The starting design is an antibody Fv directed at a peptidyl-prolyl cis-trans isomerase.

Target: MSQVKENNTVKVNYTGKLSDGQIFDSSEGREPLEFTLGQGQLIPGFEKGVLDMKLNEKKTITIPKEEAYGEIHEQLKQEVNKADLPQDMKPEVGMGLVSKSPEGQERNLRVIEVKEDSIVVDGNHPLAGKDLIFDLEVVEIKDAEVAK

Starting design: VH: DVQLQESGPSLVKPSQTLSLTCSVTGDSIAAPSWSWIRKFPGNRLEYMGYVNVFGKAYYNPSLKSRISITRDTSKNQYYLDLNSVTTEDTATYYCANRFYDYWGQGTLVTVSA VL: DIVLTQSPATLSVTPGNSVSLSCRASQSVDNRLHWYQQKSHESPRLLIKYASESVSGIPSRFSGSGSGTDFTLSINSVETEDFGMYFCQQSKYFPTTFGGGTKLEIK

Computed backbone of the complex, before any changes:
Amino acid sequence: MSQVKENNTVKVNYTGKLSDGQIFDSSEGREPLEFTLGQGQLIPGFEKGVLDMKLNEKKTITIPKEEAYGEIHEQLKQEVNKADLPQDMKPEVGMGLVSKSPEGQERNLRVIEVKEDSIVVDGNHPLAGKDLIFDLEVVEIKDAEVAK
Amino acid sequence: DVQLQESGPSLVKPSQTLSLTCSVTGDSIAAPSWSWIRKFPGNRLEYMGYVNVFGKAYYNPSLKSRISITRDTSKNQYYLDLNSVTTEDTATYYCANRFYDYWGQGTLVTVSA
Amino acid sequence: DIVLTQSPATLSVTPGNSVSLSCRASQSVDNRLHWYQQKSHESPRLLIKYASESVSGIPSRFSGSGSGTDFTLSINSVETEDFGMYFCQQSKYFPTTFGGGTKLEIK
Repeated sequence: MSQVKENNTVKVNYTGKLSDGQIFDSSEGREPLEFTLGQGQLIPGFEKGVLDMKLNEKKTITIPKEEAYGEIHEQLKQEVNKADLPQDMKPEVGMGLVSKSPEGQERNLRVIEVKEDSIVVDGNHPLAGKDLIFDLEVVEIKDAEVAK
Repeated sequence: DVQLQESGPSLVKPSQTLSLTCSVTGDSIAAPSWSWIRKFPGNRLEYMGYVNVFGKAYYNPSLKSRISITRDTSKNQYYLDLNSVTTEDTATYYCANRFYDYWGQGTLVTVSA
Repeated sequence: DIVLTQSPATLSVTPGNSVSLSCRASQSVDNRLHWYQQKSHESPRLLIKYASESVSGIPSRFSGSGSGTDFTLSINSVETEDFGMYFCQQSKYFPTTFGGGTKLEIK
């Protein structure tokens, strides 16, 4: 009867994995994740997966990228002329770069291709374009506080 | 693969706020969940806190009232603020990923008048 | 907090010999015990995870054993690049904690 409902505050143990089994985060050695459903505090697929779980239930969910960190955005990939790079730089695939906007904002970019006269860099979130697998365990359910 | 770089002041006066930045570069499949750890003179390591993949921060209770860990995913940067420092906060500060298989080079912060 | 007690504090060894480093937890941490090496002026490096699991890129002369409260890092045929500090870390209980370290030095 104790099932997770909208507006409940829950504590959840989790392990987040990619399809190849690489773990990108886990509550192991940490406090269980505490959040209130219906407030958009987490990625949508995670909240949906916890809904209706029972206290002490364990569940594995797969969250499609649309309900996680989204698609890869091709506009965050850009081609940079080698002439515009520092003259001592020897760009290689996998090299990290920092770019600075005219407003002074810095972005981390990764070289994904080296061409004859240019390089291609990528500014996407590390988990963009990836379906996520979560092993979940609900360890506490608190009823919603009555609205005042 | 993944490169971490701490940056910030090397000298901070007592009672001030120590502010550090961890910049993460490279292809990190392991996630945007990163920790701050410090090493005191005498080789004692202390876990300070972390920010998880959802952007929620968790702090060592010993630091809870003084510490703030935040992030900017657009910059792939993680920030540490430690308020009201004393000379006992003199340490080398590291950022590291969730599983501690990637560490920054560390930055020594001295708290001195 | 879980206290991890490492012994000895300093261990002097001639290269080519084997050594064992001890880590004792104040309560059971199951297999959630990890070992790190830190050489002078370097960052910590993960050697062994989950008490006994190997880590990619770490020489096979490093091995771990134990569970619960008593853990051992073994280094077979110590090489000169092995000298430095060794730390254990538990990840079962929040906050994660580290041992006080064992210094491995040339005899």

Residues are numbered sequentially along each chain, not by an antibody scheme. Binder residues are marked heavy or light, and all others are the target's. Every structure and outcome here is a computed prediction, not a laboratory measurement.

In CDR-H2, heavy Phe54 sits among Tyr14, Leu33, Leu42, Ile43, Phe46 and Phe134, while heavy Val53 makes backbone hydrogen bonds to Asp25 and Tyr69. CDR-H1 reaches Leu18, Arg110 and Leu127. Both chains meet the polar stretch from Asp25 to Glu31, where light Arg32 forms a salt bridge with Glu28. This design is the first baseline, the best so far, on which each variant is built and judged.

The first variant combines heavy Asp27→Asn, Ile29→Trp and Tyr50→Arg. The predicted outcome is a loss of affinity. In the baseline these positions contact Arg110, Leu18 with Gln22, and Arg30, respectively. The variant cannot be placed reliably, but removing an acid near one arginine and adding a base near another may both be costly.

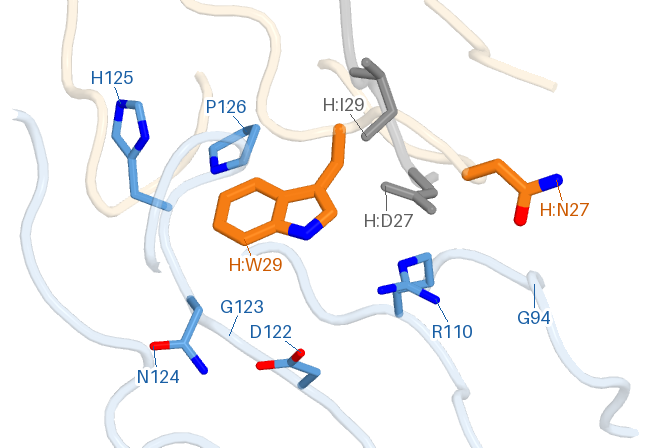
Heavy Ile29→Trp and Asp27→Asn laid onto the baseline pose near Arg110, His125 and Pro126, with old side chains gray, new ones orange and target residues blue. Dashes in these pictures mark polar contacts in a single prediction; the text counts only contacts that most of the models share.

It seems that heavy Ser28→Asn and Asn52→Arg with light Tyr50→Arg are unfavorable to predicted binding. Heavy Ser28 only brushes Pro126, and heavy Asn52 lies close to Tyr14, Asp25 and Leu33, where arginine may lack room. Light Tyr50 had a hydrogen bond to Glu28. No dependable pose shows what replaces these contacts.

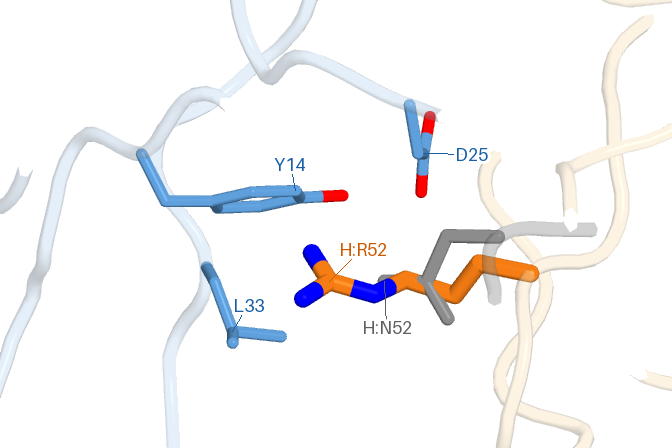
Heavy Asn52→Arg laid onto the baseline pose beside Tyr14, Asp25 and Leu33.

With heavy Ala30→Ser and Asn52→Ser and light Lys92→Arg, the modelled interaction suffers. All three original residues make only glancing contacts, and the variant's placement is uncertain, so the contacts do not explain the loss.

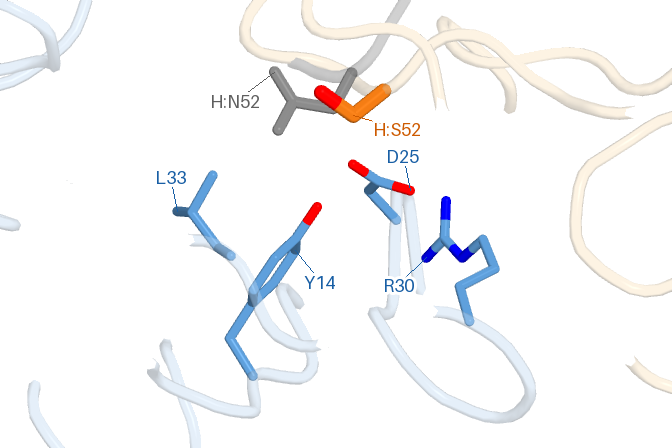
Heavy Asn52→Ser with Tyr14, Asp25, Arg30 and Leu33.

For heavy Ala30→Pro and Ser33→Ala, the prediction is a gain of affinity. Heavy Pro30 lightly meets Pro126 and Leu127 as well as Phe24, and heavy Ala33 rests against Asp25 where serine had hydrogen-bonded. Heavy Ile29 leaves Leu18, but heavy Thr25 reaches Gly94, and hydrogen bonds appear from heavy Gly26 to Val93 and heavy Asn52 to Tyr14. Together the mutations may settle CDR-H1 into a better shape. This becomes the baseline.

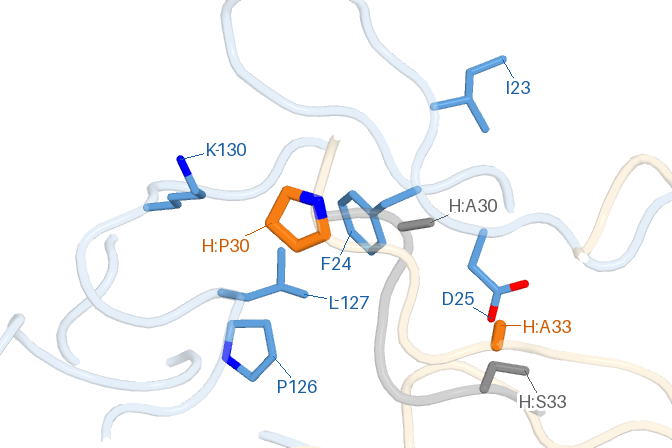
Heavy Ala30→Pro and Ser33→Ala with Phe24, Asp25, Pro126 and Leu127.

Heavy Val53→Arg with light Ser91→Asn appears strongly unfavorable to predicted binding. The valine fits against Phe24 and Asp25, and the serine shares a backbone hydrogen bond with Gly29. The new pose is unresolved, but a long, charged side chain plausibly disrupts the valine's close fit.

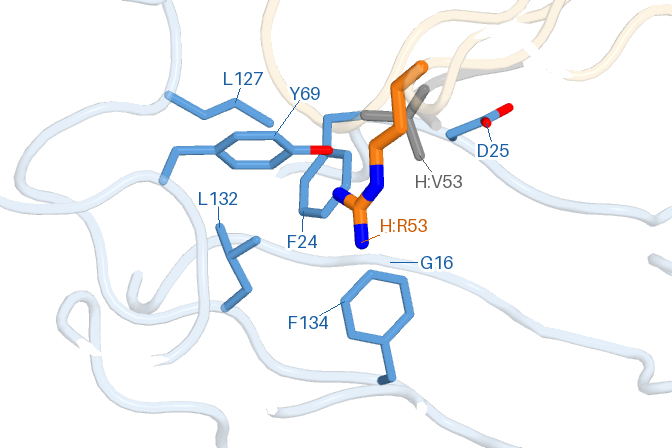
Heavy Val53→Arg laid onto the baseline pose among Phe24, Asp25, Tyr69 and Phe134.

The computed interaction of the heavy Phe54→Thr, light Phe94→Ala variant suffers badly. One ring filled the hydrophobic pocket, and the other lay along Arg30 and Glu31. No reliable pose remains, and lost nonpolar contact at either site could be responsible.

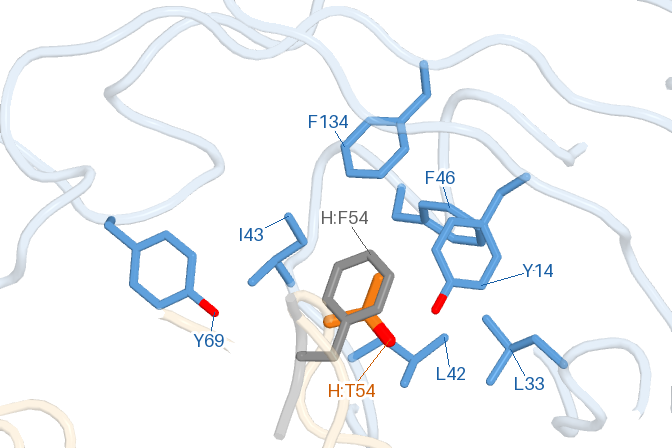
Heavy Phe54→Thr with Tyr14, Leu42, Ile43, Phe46 and Phe134.

Heavy Arg98→Lys with light Phe94→Leu gives a predicted loss of affinity. The leucine keeps the contacts with Arg30 and Glu31. The lysine turns toward Ile23 and Phe24, giving up arginine's salt bridge to Asp25 and its hydrogen bonds to the Ser26 and Glu28 backbone. Heavy Tyr100 also loses a hydrogen bond to Arg30. This suggests that positive charge alone cannot replace arginine's branched set of donors.

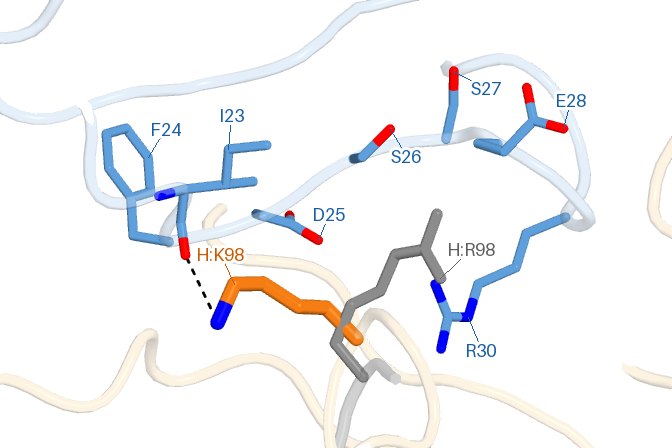
Heavy Arg98→Lys with Ile23, Asp25, Ser26, Glu28 and Arg30.

Placed in the baseline, heavy Ala33→Tyr and Tyr58→Lys seem unfavorable to modelled binding. The alanine sits against Asp25, where a ring may crowd. Heavy Tyr58 contacts Glu31 and Leu33 and hydrogen-bonds to the Glu34 backbone. The variant's position is too uncertain to tell which change matters.

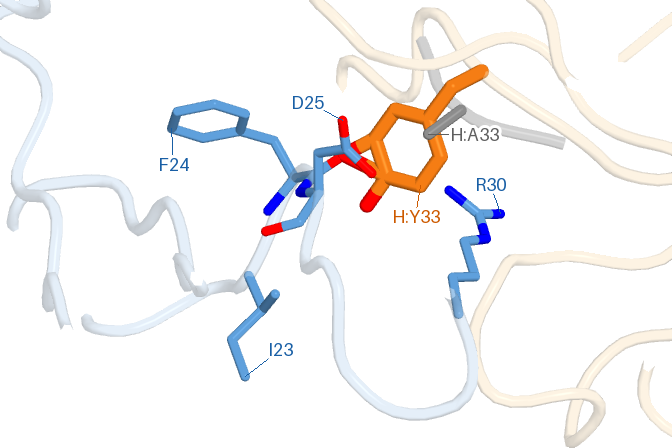
Heavy Ala33→Tyr with Phe24, Asp25 and Arg30.

With heavy Trp34→Phe and light Ser91→Thr and Thr96→Pro, the predicted interaction benefits. Heavy position 34 and light position 96 have no persistent target contact before or after, and light Thr91 only grazes Glu28 and Gly29, losing serine's backbone hydrogen bond. The hydrogen bonds from heavy Asn52 and Tyr100 also go. The contacts do not account for the gain, which might come from loop shape or chain pairing. All three mutations are carried forward.

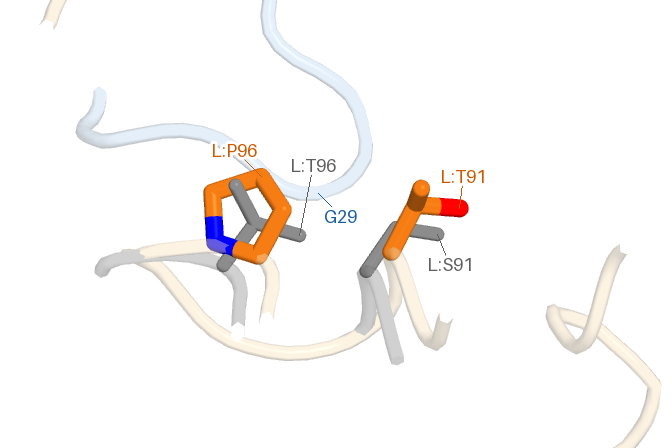
Light Ser91→Thr and Thr96→Pro with Gly29.

For heavy Ile29→Tyr and Arg98→Lys, the predicted outcome is a large loss of affinity. The tyrosine reaches Leu18 and Lys130, whereas isoleucine only skimmed Gly94 and Arg110. Lysine keeps the hydrogen bond to the Glu28 backbone, but again lacks those to Ser26 and the Asp25 salt bridge. Heavy Tyr58 releases Glu34, and new contacts elsewhere do not compensate. The repeat casts suspicion on lysine without isolating it.

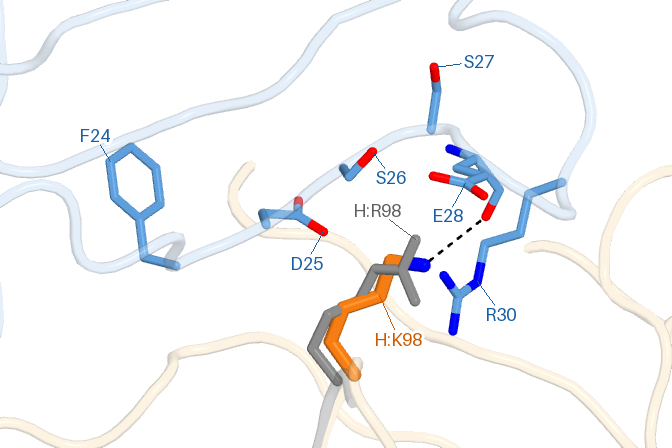
Heavy Arg98→Lys with Asp25, Ser26, Glu28 and Arg30.

It seems that heavy Val53→Pro with light Tyr50→Arg is very unfavorable to computed binding. The light tyrosine is now only marginally in contact with Glu28, while the valine still hydrogen-bonds through its backbone to Asp25 and Tyr69. Proline lacks an amide hydrogen and restricts the backbone, so it too may spoil this fit, though no trustworthy pose confirms that.

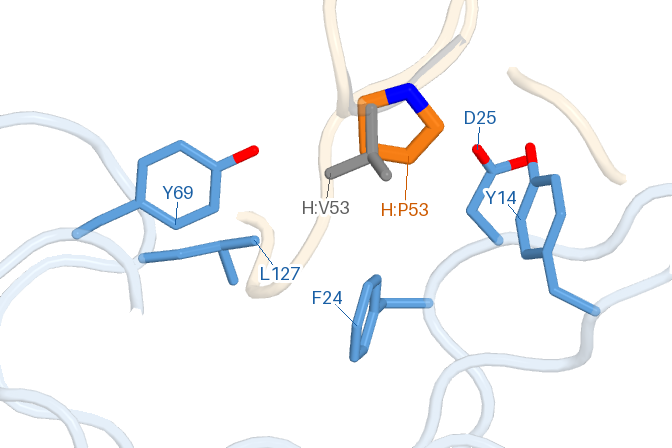
Heavy Val53→Pro laid onto the baseline pose near Phe24, Asp25 and Tyr69.

The modelled interaction suffers greatly with heavy Pro32→Val and Phe54→Leu. The valine trades His125 for Phe24 and Pro126 while keeping Leu127. The leucine holds Leu42, Ile43 and Phe46 but no longer reaches Tyr14, Leu33 or Phe134. The pose shifts, adding contacts for heavy Ile29 but breaking hydrogen bonds to Val93 and Glu34. An underfilled pocket is a likely cause, consistent with the threonine variant.

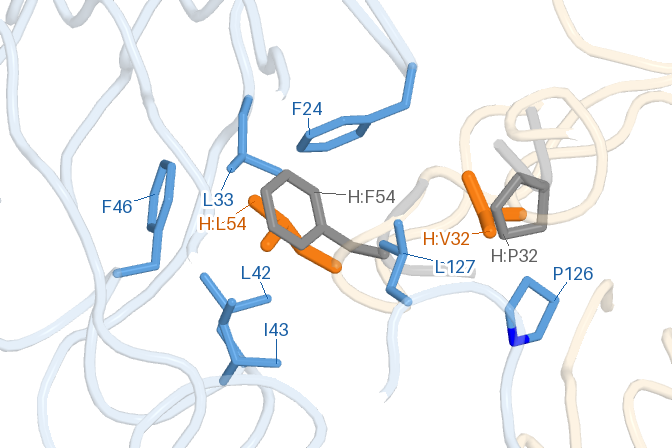
Heavy Phe54→Leu and Pro32→Val with Leu42, Ile43, Phe46, Pro126 and Leu127.

Heavy Pro32→Leu with light Lys92→Trp brings a predicted gain of affinity. The leucine lies on Pro126 and Leu127 rather than His125 and Leu127, and heavy Ile29 now meets Leu18, Leu127 and Lys130. Light Trp92 has no stable contact, where lysine brushed Gly29. Better coverage of this nonpolar patch may outweigh losing heavy Ala31's contact with Phe24 and heavy Tyr58's bond to Glu34. Both mutations join the baseline.

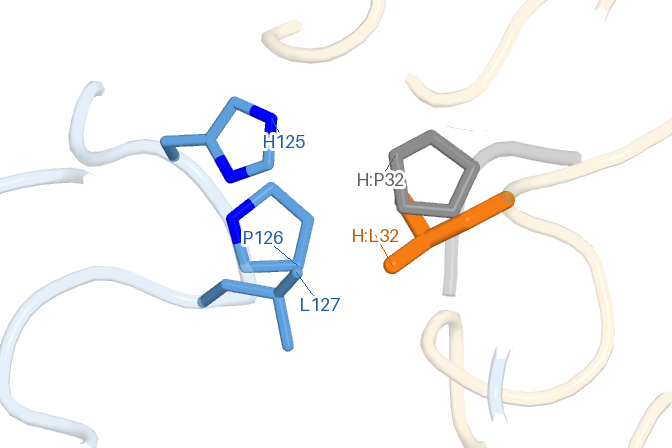
Heavy Pro32→Leu with His125, Pro126 and Leu127.

Heavy Ile29→Leu and Tyr100→Asn with light Thr91→Ser appear unfavorable to predicted binding. The leucine keeps Leu18 but exchanges Leu127 and Lys130 for Gln22. The asparagine loses tyrosine's faint contact with Arg30, and heavy Ser35 stops hydrogen-bonding to that residue. Light Ser91 restores the bond to Gly29, apparently without offsetting the other changes.

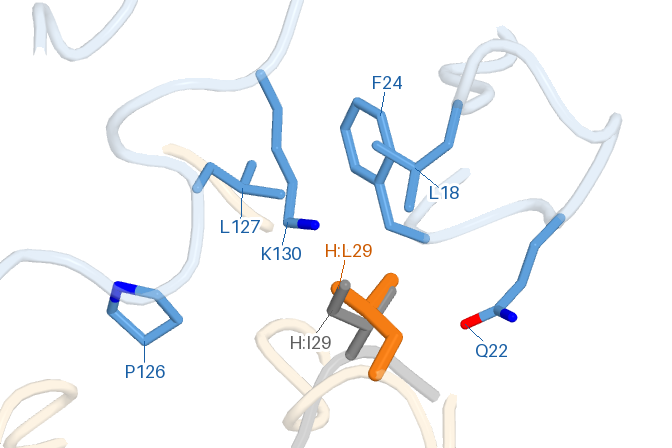
Heavy Ile29→Leu with Leu18, Gln22, Leu127 and Lys130.

The best design therefore carries heavy Ala30→Pro, Pro32→Leu, Ser33→Ala and Trp34→Phe, with light Ser91→Thr, Lys92→Trp and Thr96→Pro. It is predicted to bind far better than the start, with a confidently modelled interface.

Final design: VH: DVQLQESGPSLVKPSQTLSLTCSVTGDSIPALAFSWIRKFPGNRLEYMGYVNVFGKAYYNPSLKSRISITRDTSKNQYYLDLNSVTTEDTATYYCANRFYDYWGQGTLVTVSA VL: DIVLTQSPATLSVTPGNSVSLSCRASQSVDNRLHWYQQKSHESPRLLIKYASESVSGIPSRFSGSGSGTDFTLSINSVETEDFGMYFCQQTWYFPPTFGGGTKLEIK

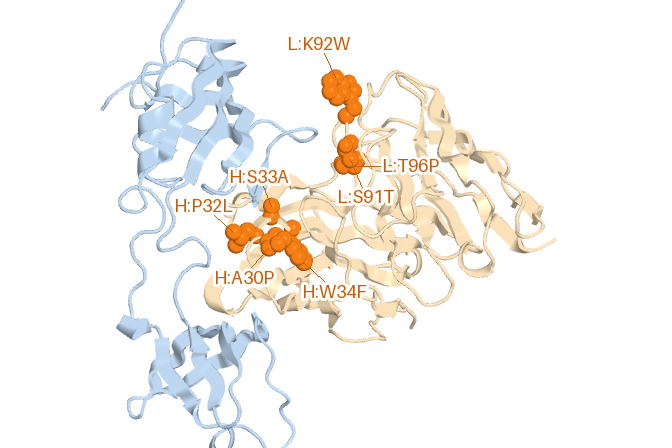
The whole final complex, with the target pale blue, the binder pale orange and side chains that differ from the start as orange spheres.

No mutation was tested alone, so individual credit remains an inference. The predictions favor an aromatic ring at heavy 54 to fill the hydrophobic pocket, a compact valine at heavy 53 with its backbone free to bond to Asp25, and arginine at heavy 98 to engage Asp25 and the following backbone. In CDR-H1 they favor isoleucine at 29 and leucine at 32 over the Leu127 patch, proline at 30 and a small residue at 33. Around this core, the best model keeps heavy Ser35 and Tyr50 on Arg30, light Arg32 on Glu28, light Phe94 on Glu31, and heavy framework residues 72 to 76 along Asn108 and Arg110. The predictions argue against shrinking heavy 54, putting arginine or proline at heavy 53, or using lysine at heavy 98. Every variant that introduces a new arginine also fares worse, even beside the acidic Asp25 or Glu28.